Working out what a minibinder needs against a response regulator receiver domain

The target is the response regulator receiver domain-containing protein from Dichotomicrobium thermohalophilum, and the binder is a 64-residue minibinder.

Target sequence: MAIVNTTKRDTGLSGFRVLIVEDDFLLASYIAKLLENEGCRIVGLARSVDKALALVDNSMPEAAILDANLAGASTAPVAEALRARGVPFLLVTGYGENDLSAEVLRQAPRLEKPVQAEAMIRTLSALTRWAPRPPQPAPRQPTR
Starting binder, the first reference: DNIFLELIEVLAAEEAMDFRGSVKKYEALQKKYNSMSEEQKADVAEFFPIAEKTFEEYKEEQQQ

Every structure and binding outcome described here comes out of a structure prediction model, and none has been measured at the bench.

As far as binding the target goes, L29G is predicted to be detrimental. L29 sits on the binder's helix 2 and only just reaches the target's L26. Glycine takes away the whole side chain, and the model no longer places the binder with confidence, so there are no new contacts to read. A likely reason is the lost greasy surface, perhaps along with a looser helix, since glycine is flexible. The reference remains the starting design.

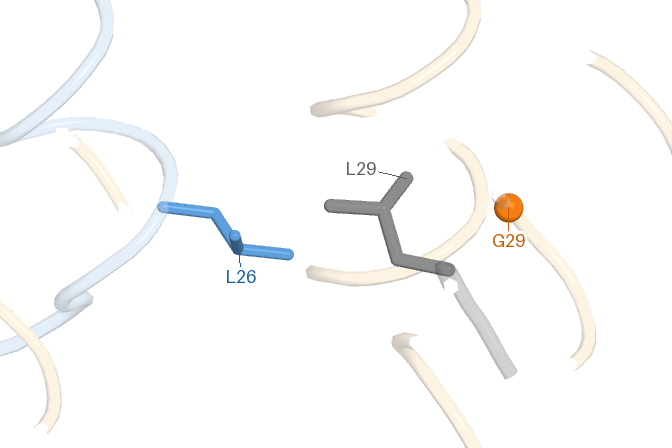
Close-up of L29G, with the old side chain in gray, the new residue in orange and the target's L26 in blue. These views use one predicted model apiece and draw its polar contacts as dashes; the text follows the consensus of the predictions, so the two can differ.

Introduced into the reference, T54N and F55Y together are predicted to produce a gain in binding to the target. Both positions are on helix 3. T54 touches the target's F25 and hydrogen-bonds to its S29; N54 keeps the S29 bond and rests against L45 instead. Y55 stays against F25, as F55 did. Elsewhere, the binder's F19 now meets F25, S22 hydrogen-bonds to D24 and Y26 reaches L26, while I8 lets go of L26. The polar bond survives and the aromatic contact is kept, which may be why the pair is tolerated, but the two substitutions can't be credited separately. This variant becomes the reference.

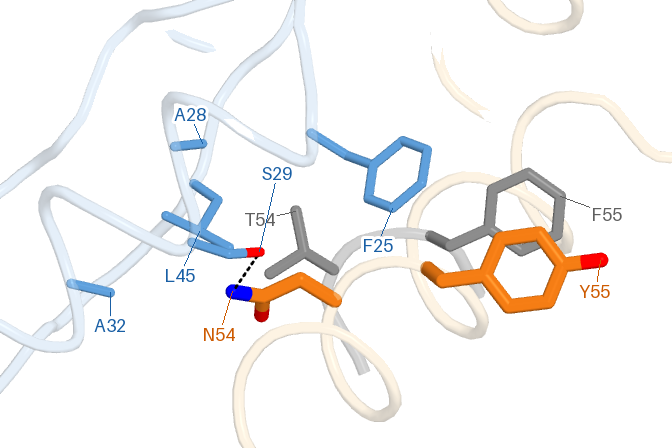
Close-up of T54N and F55Y with the target's F25, A28, S29, A32 and L45.

If the binder takes on K25R and E61L, its engagement with the target will likely be badly impaired. K25, on helix 2, forms a salt bridge with the target's D24 and lies against L26. E61, on helix 3, pairs with K51 and lies along R47. The model has no settled placement for either new side chain. Arginine keeps the positive charge, whereas leucine discards a negative one beside two basic target residues, so E61L is the easier suspect, though this pair alone doesn't prove it. The reference stays put.

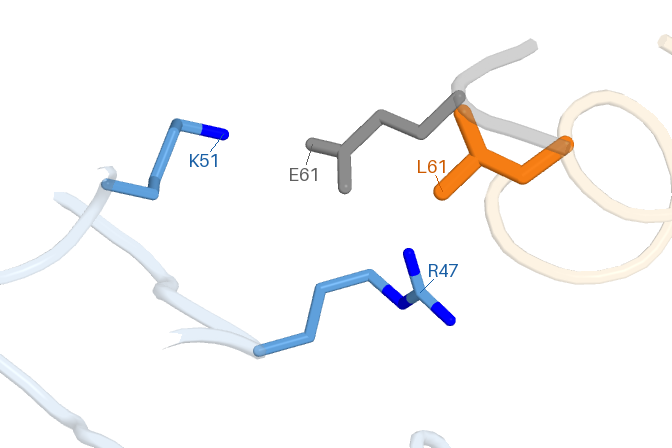
Close-up of E61L, laid onto the reference's pose, with the target's R47 and K51.

The F19L plus N54L change is predicted to hurt binding, and by a large margin. F19 on helix 2 presses on the target's F25, while N54 on helix 3 bonds to S29 and touches L45. The variant's pose is too uncertain to show what replaces those contacts. Leucine can't hydrogen-bond through its side chain at 54, and at 19 it gives up an aromatic ring facing another one. Either loss could matter, and the variant doesn't separate them. The reference is unchanged.

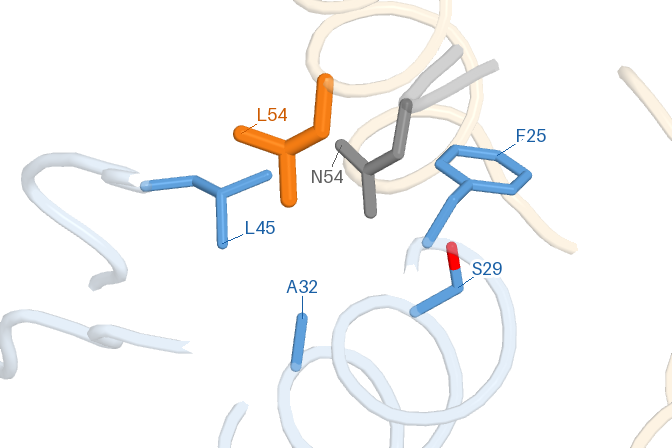
Close-up of N54L with the target's F25, S29, A32 and L45.

For the A12Q variant, binding to the target probably deteriorates. A12 is on helix 1, where its small side chain sits against the target's P114. The model can't settle on how the glutamine variant docks, so its contacts are unknown. One possibility is that the longer, polar side chain isn't easily accommodated in this version of the binder. The substitution is dropped.

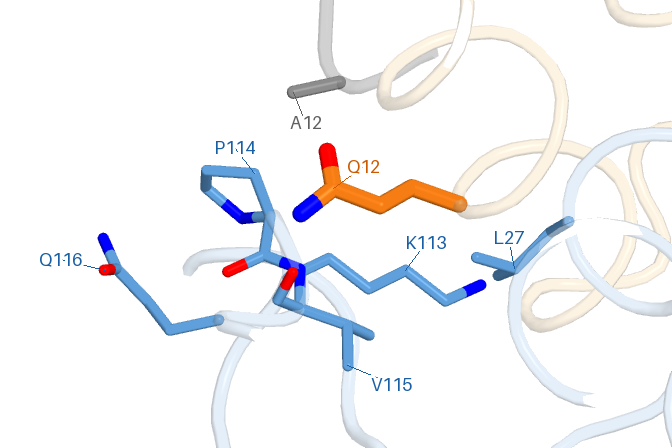
Close-up of A12Q, laid onto the reference's pose, with the target's L27, K113, P114, V115 and Q116.

As far as binding the target goes, V23N is predicted to be strongly detrimental. V23, on helix 2, makes only glancing contact with the target's F25, and the asparagine variant has no dependable pose. So slight a contact doesn't explain so large a drop. Swapping a greasy side chain for a polar one may instead disturb the binder's own packing, but that is a guess. The reference holds.

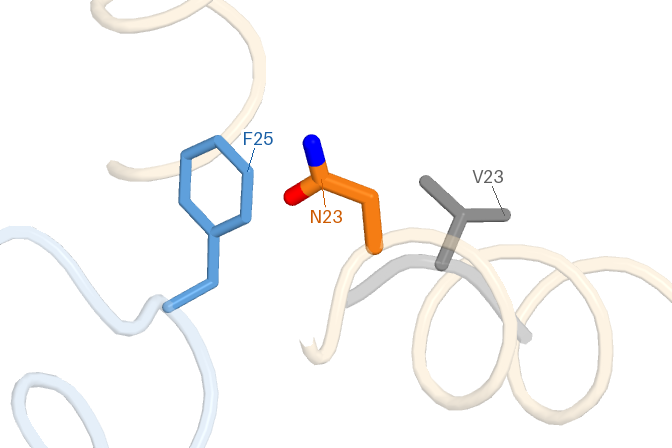
Close-up of V23N with the target's F25.

Introduced into the reference, N54F and E61W are predicted to produce a large loss in binding to the target. Both are on helix 3: N54 bonds to the target's S29 and touches L45, and E61 pairs with K51 while lying along R47. Docking of the variant is left unresolved. Two big aromatics replace a hydrogen-bonding group and a negative charge, so lost polar pairing is a reasonable inference, with the blame shared between them. Neither is kept.

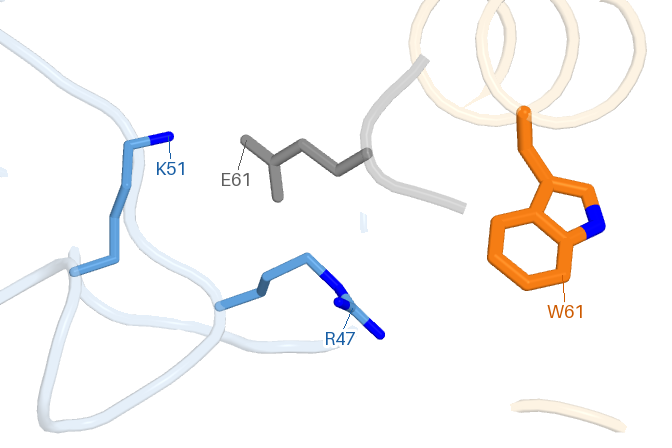
Close-up of E61W, laid onto the reference's pose, with the target's R47 and K51.

If the binder takes on S22G, its engagement with the target will likely be severely impaired. S22 is on helix 2, hydrogen-bonded to the target's D24 and resting on F25. Glycine has no side chain to do either job, and the model gives no trustworthy placement for the variant. The missing hydrogen bond is the simplest explanation. S22 stays in the reference.

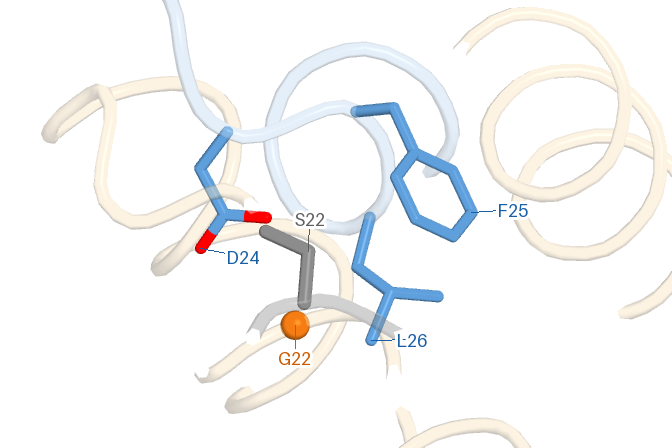
Close-up of S22G, laid onto the reference's pose, with the target's D24, F25 and L26.

The F19Y change is predicted to hurt binding, again by a wide margin. F19 on helix 2 packs against the target's F25. Tyrosine keeps the ring and adds only a hydroxyl, yet the variant loses its well-defined pose. Perhaps that hydroxyl ends up somewhere greasy with no partner; the contacts can't confirm it. F19 is retained.

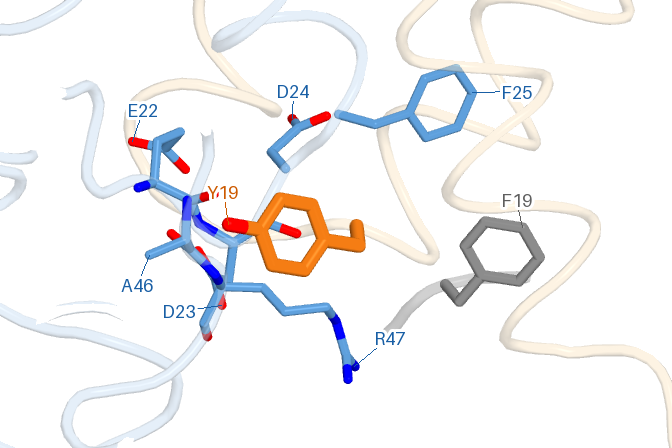
Close-up of F19Y, laid onto the reference's pose, with the target's E22, D23, D24, F25, A46 and R47.

For the M17T variant, binding to the target probably improves. M17 lies in the loop between helices 1 and 2 and has no lasting contact with the target. T17 does little more, just grazing A71. The contacts therefore don't account for the gain; a smaller, more polar side chain may simply suit a loop better than methionine. The reference now carries T17.

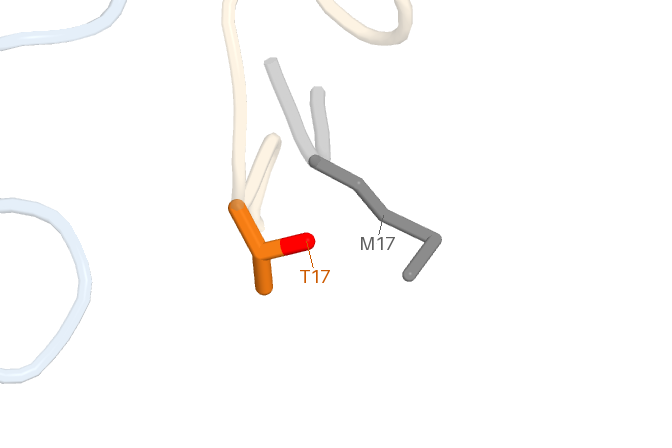
Close-up of M17T, with no target residue near enough to be drawn.

As far as binding the target goes, F47K with A51Q is predicted to be strongly detrimental. F47, on helix 3, covers the target's L26, S29, Y30 and K33, and A51, one turn along, lightly touches F25, L26 and S29. No reliable pose comes back for the variant. Lysine would bring a positive charge close to the target's K33 and give up the aromatic surface, which probably hurts; how much Q51 adds can't be told. The reference is as before.

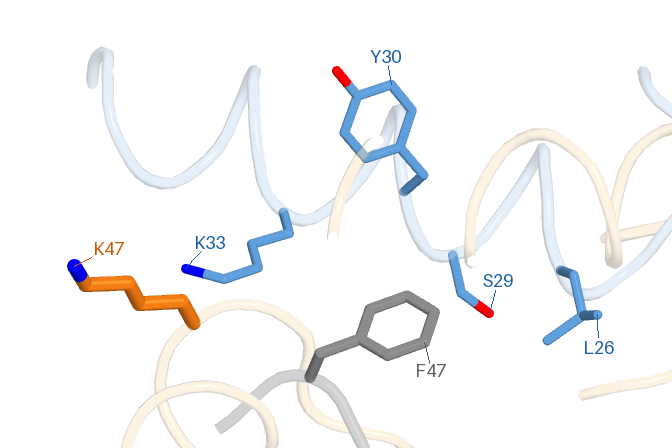
Close-up of F47K, laid onto the reference's pose, with the target's L26, S29, Y30 and K33.

Introduced into the reference, I8V and L11I are predicted to produce a gain in binding to the target. Both are on helix 1. V8 keeps I8's contact with the target's Y30, and I11 grazes L26 where L11 had nothing lasting. Over on helix 2, the binder's L29 loses its contact with L26. These are small shifts between similar greasy side chains, and they don't really explain the gain or show which substitution matters. Both go into the reference.

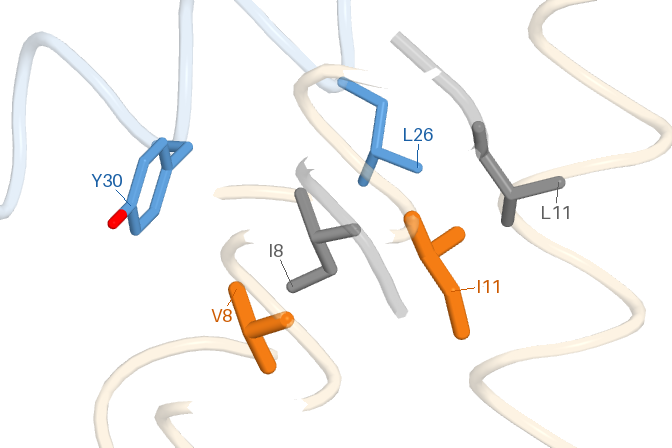
Close-up of I8V and L11I with the target's L26 and Y30.

If the binder takes on Y26E and A51M, its engagement with the target will likely be heavily impaired. Y26, on helix 2, packs against the target's F25 and L26; A51, on helix 3, brushes F25, L26 and S29. The model can't commit to a pose for the variant. A charged glutamate facing two greasy residues is the likelier problem, but M51 isn't cleared by this test. The reference keeps Y26 and A51.

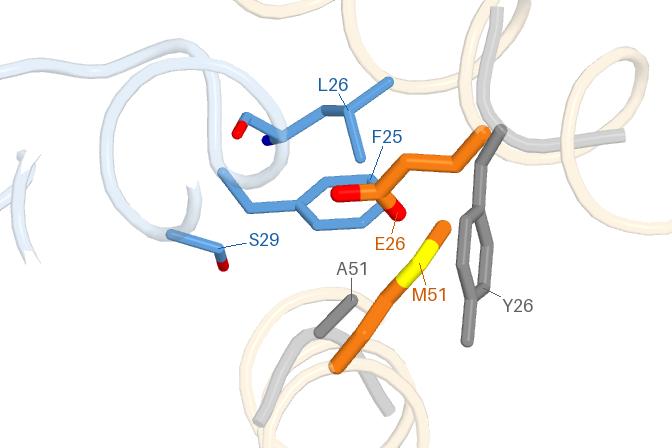
Close-up of A51M and Y26E, laid onto the reference's pose, with the target's F25, L26 and S29.

The A12Q plus Q62E change is predicted to help binding. In this reference, A12 on helix 1 touches the target's L26 and Y30. Q12 instead reaches L27, P114 and V115, and its side chain hydrogen-bonds to the backbone of V115. At the far end of helix 3, Q62 only skims R47, whereas E62 forms a salt bridge with it. I11 also gains contacts with L26 and Y30, while the binder's A13 loses P114. A12Q looked unfavorable earlier, on its own and in an older reference, so its value may depend on its surroundings or on E62. Both substitutions are carried forward.

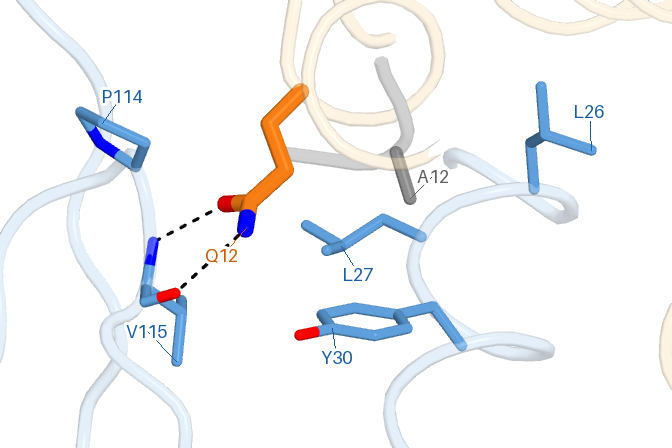
Close-up of A12Q with the target's L26, L27, Y30, P114 and V115.

For the A51I variant, binding to the target probably improves. A51 on helix 3 had only light contact with the target's F25, L26 and S29; I51 packs properly on F25 and L26. Also, the binder's E15 picks up a salt bridge with K113, and F47 loses L26. More greasy surface against greasy residues is a sensible reading. I51 joins the reference.

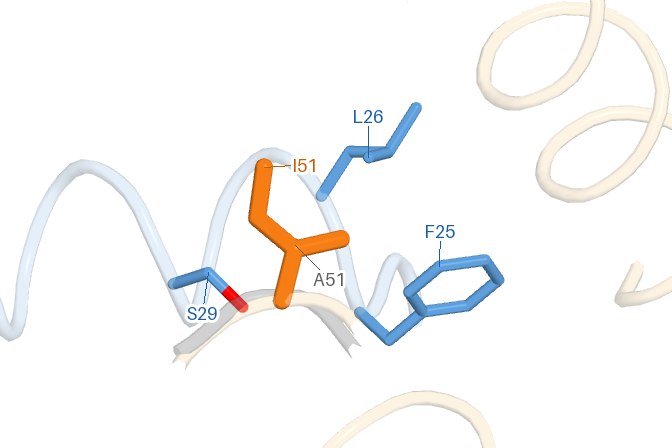
Close-up of A51I with the target's F25, L26 and S29.

As far as binding the target goes, Y58E is predicted to be strongly detrimental. Y58, on helix 3, packs on the target's D23, F25 and R47, and its side chain hydrogen-bonds to the backbone of E22. Its own backbone also bonds to R47. The glutamate variant has no clear pose. Losing the ring while putting a negative charge near D23 and E22 would plausibly cause repulsion. Y58 stays.

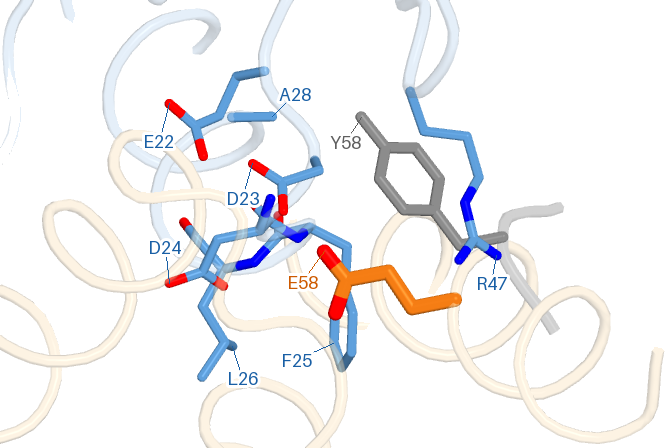
Close-up of Y58E, laid onto the reference's pose, with the target's E22, D23, D24, F25, L26, A28 and R47.

Introduced into the reference, F47Y is predicted to produce a loss in binding to the target. Here the contacts are visible: Y47 still packs on the target's Y30 and K33 and adds a hydrogen bond to the backbone of Y30, but F47's contact with S29 goes. Nearby, the binder's E46 even gains a salt bridge with K33. On paper that looks like a fair trade, so the contacts don't explain the loss. F47 is kept.

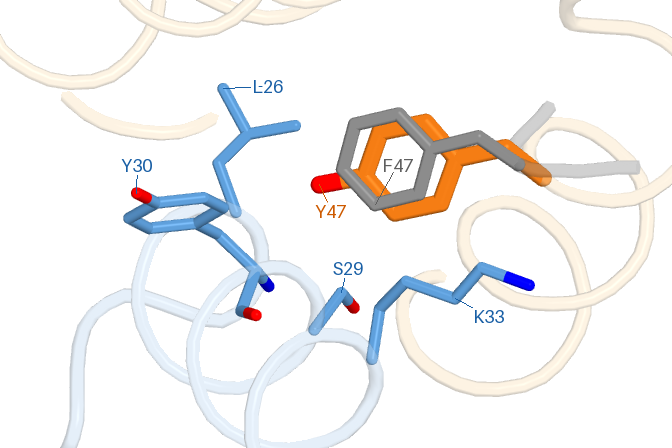
Close-up of F47Y with the target's L26, S29, Y30 and K33.

If the binder takes on E61A, its engagement with the target will likely be severely impaired. E61 on helix 3 forms a salt bridge with the target's K51 and packs on both K51 and R47. Alanine is too short and uncharged to replace that, and the variant's docking is left undefined. With nothing else changed, this points to the negative charge at 61 as important. The reference keeps E61.

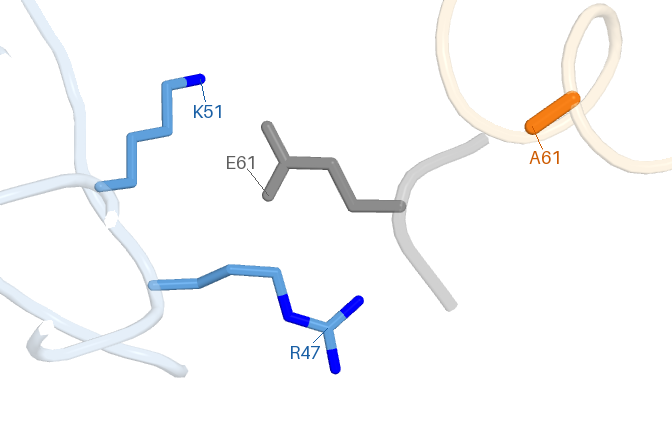
Close-up of E61A, laid onto the reference's pose, with the target's R47 and K51.

The I11Y change is predicted to hurt binding by a large margin. I11, on helix 1, packs on the target's L26 and L27, while Y11 has no lasting contact at all. The binder's L5, E9 and Q12 each gain a contact with Y30, but F4 loses its own there and E15 loses its salt bridge with K113. The bulkier, partly polar ring probably doesn't fit where isoleucine did. I11 remains.

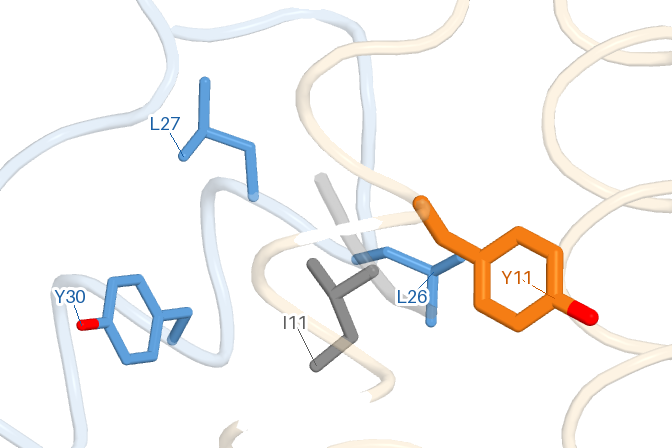
Close-up of I11Y with the target's L26, L27 and Y30.

The best design overall is therefore the reference that came out of A51I. It differs from the start by I8V, L11I, A12Q, M17T, A51I, T54N, F55Y and Q62E, and is predicted to bind far better than the starting design.

Final binder: DNIFLELVEVIQAEEATDFRGSVKKYEALQKKYNSMSEEQKADVAEFFPIIEKNYEEYKEEEQQ

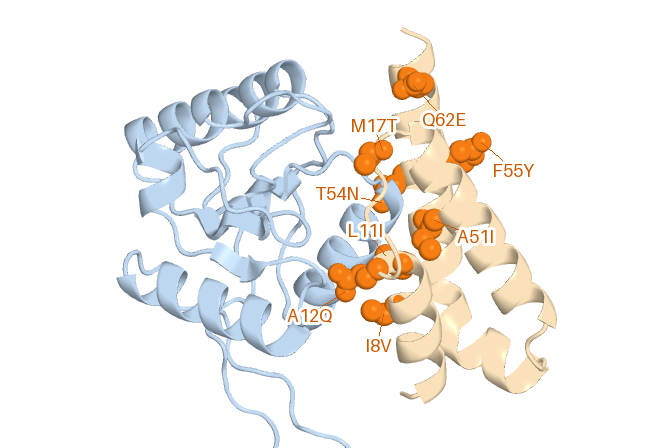
The whole final complex, with the target in pale blue, the binder in pale orange and the side chains that differ from the start as orange spheres.

So what does this target want from a binder? The predictions favor a greasy center with charged and polar groups around it. For the target's F25, L26 and Y30, keep phenylalanine at 19 and 47, where even tyrosine is predicted to cost binding, and tyrosine at 58. Y26 probably belongs with them, though its only test came alongside A51M. Isoleucine suits 51 and 11; polar or bulkier choices there fared badly, with the caveat that Q51 and M51 were tested only in pairs. V23 and L29 are worth leaving alone despite touching the target so little.

Around that center, match charge and hydrogen bonding. E61 answers K51 and R47, and every replacement tried there is predicted to be worse, with alanine the clean test. E62 pairs with R47, E15 with K113 and K25 with D24, although none of these was tested alone. S22 should keep its hydroxyl for D24. At 54, asparagine bonds to S29, and the predictions turn against leucine and phenylalanine, both tried only in company. Q12 reaches P114 and V115, but it may need the right background. Avoid negative charge near E22 and D23, positive charge near K33, and large aromatics at 11.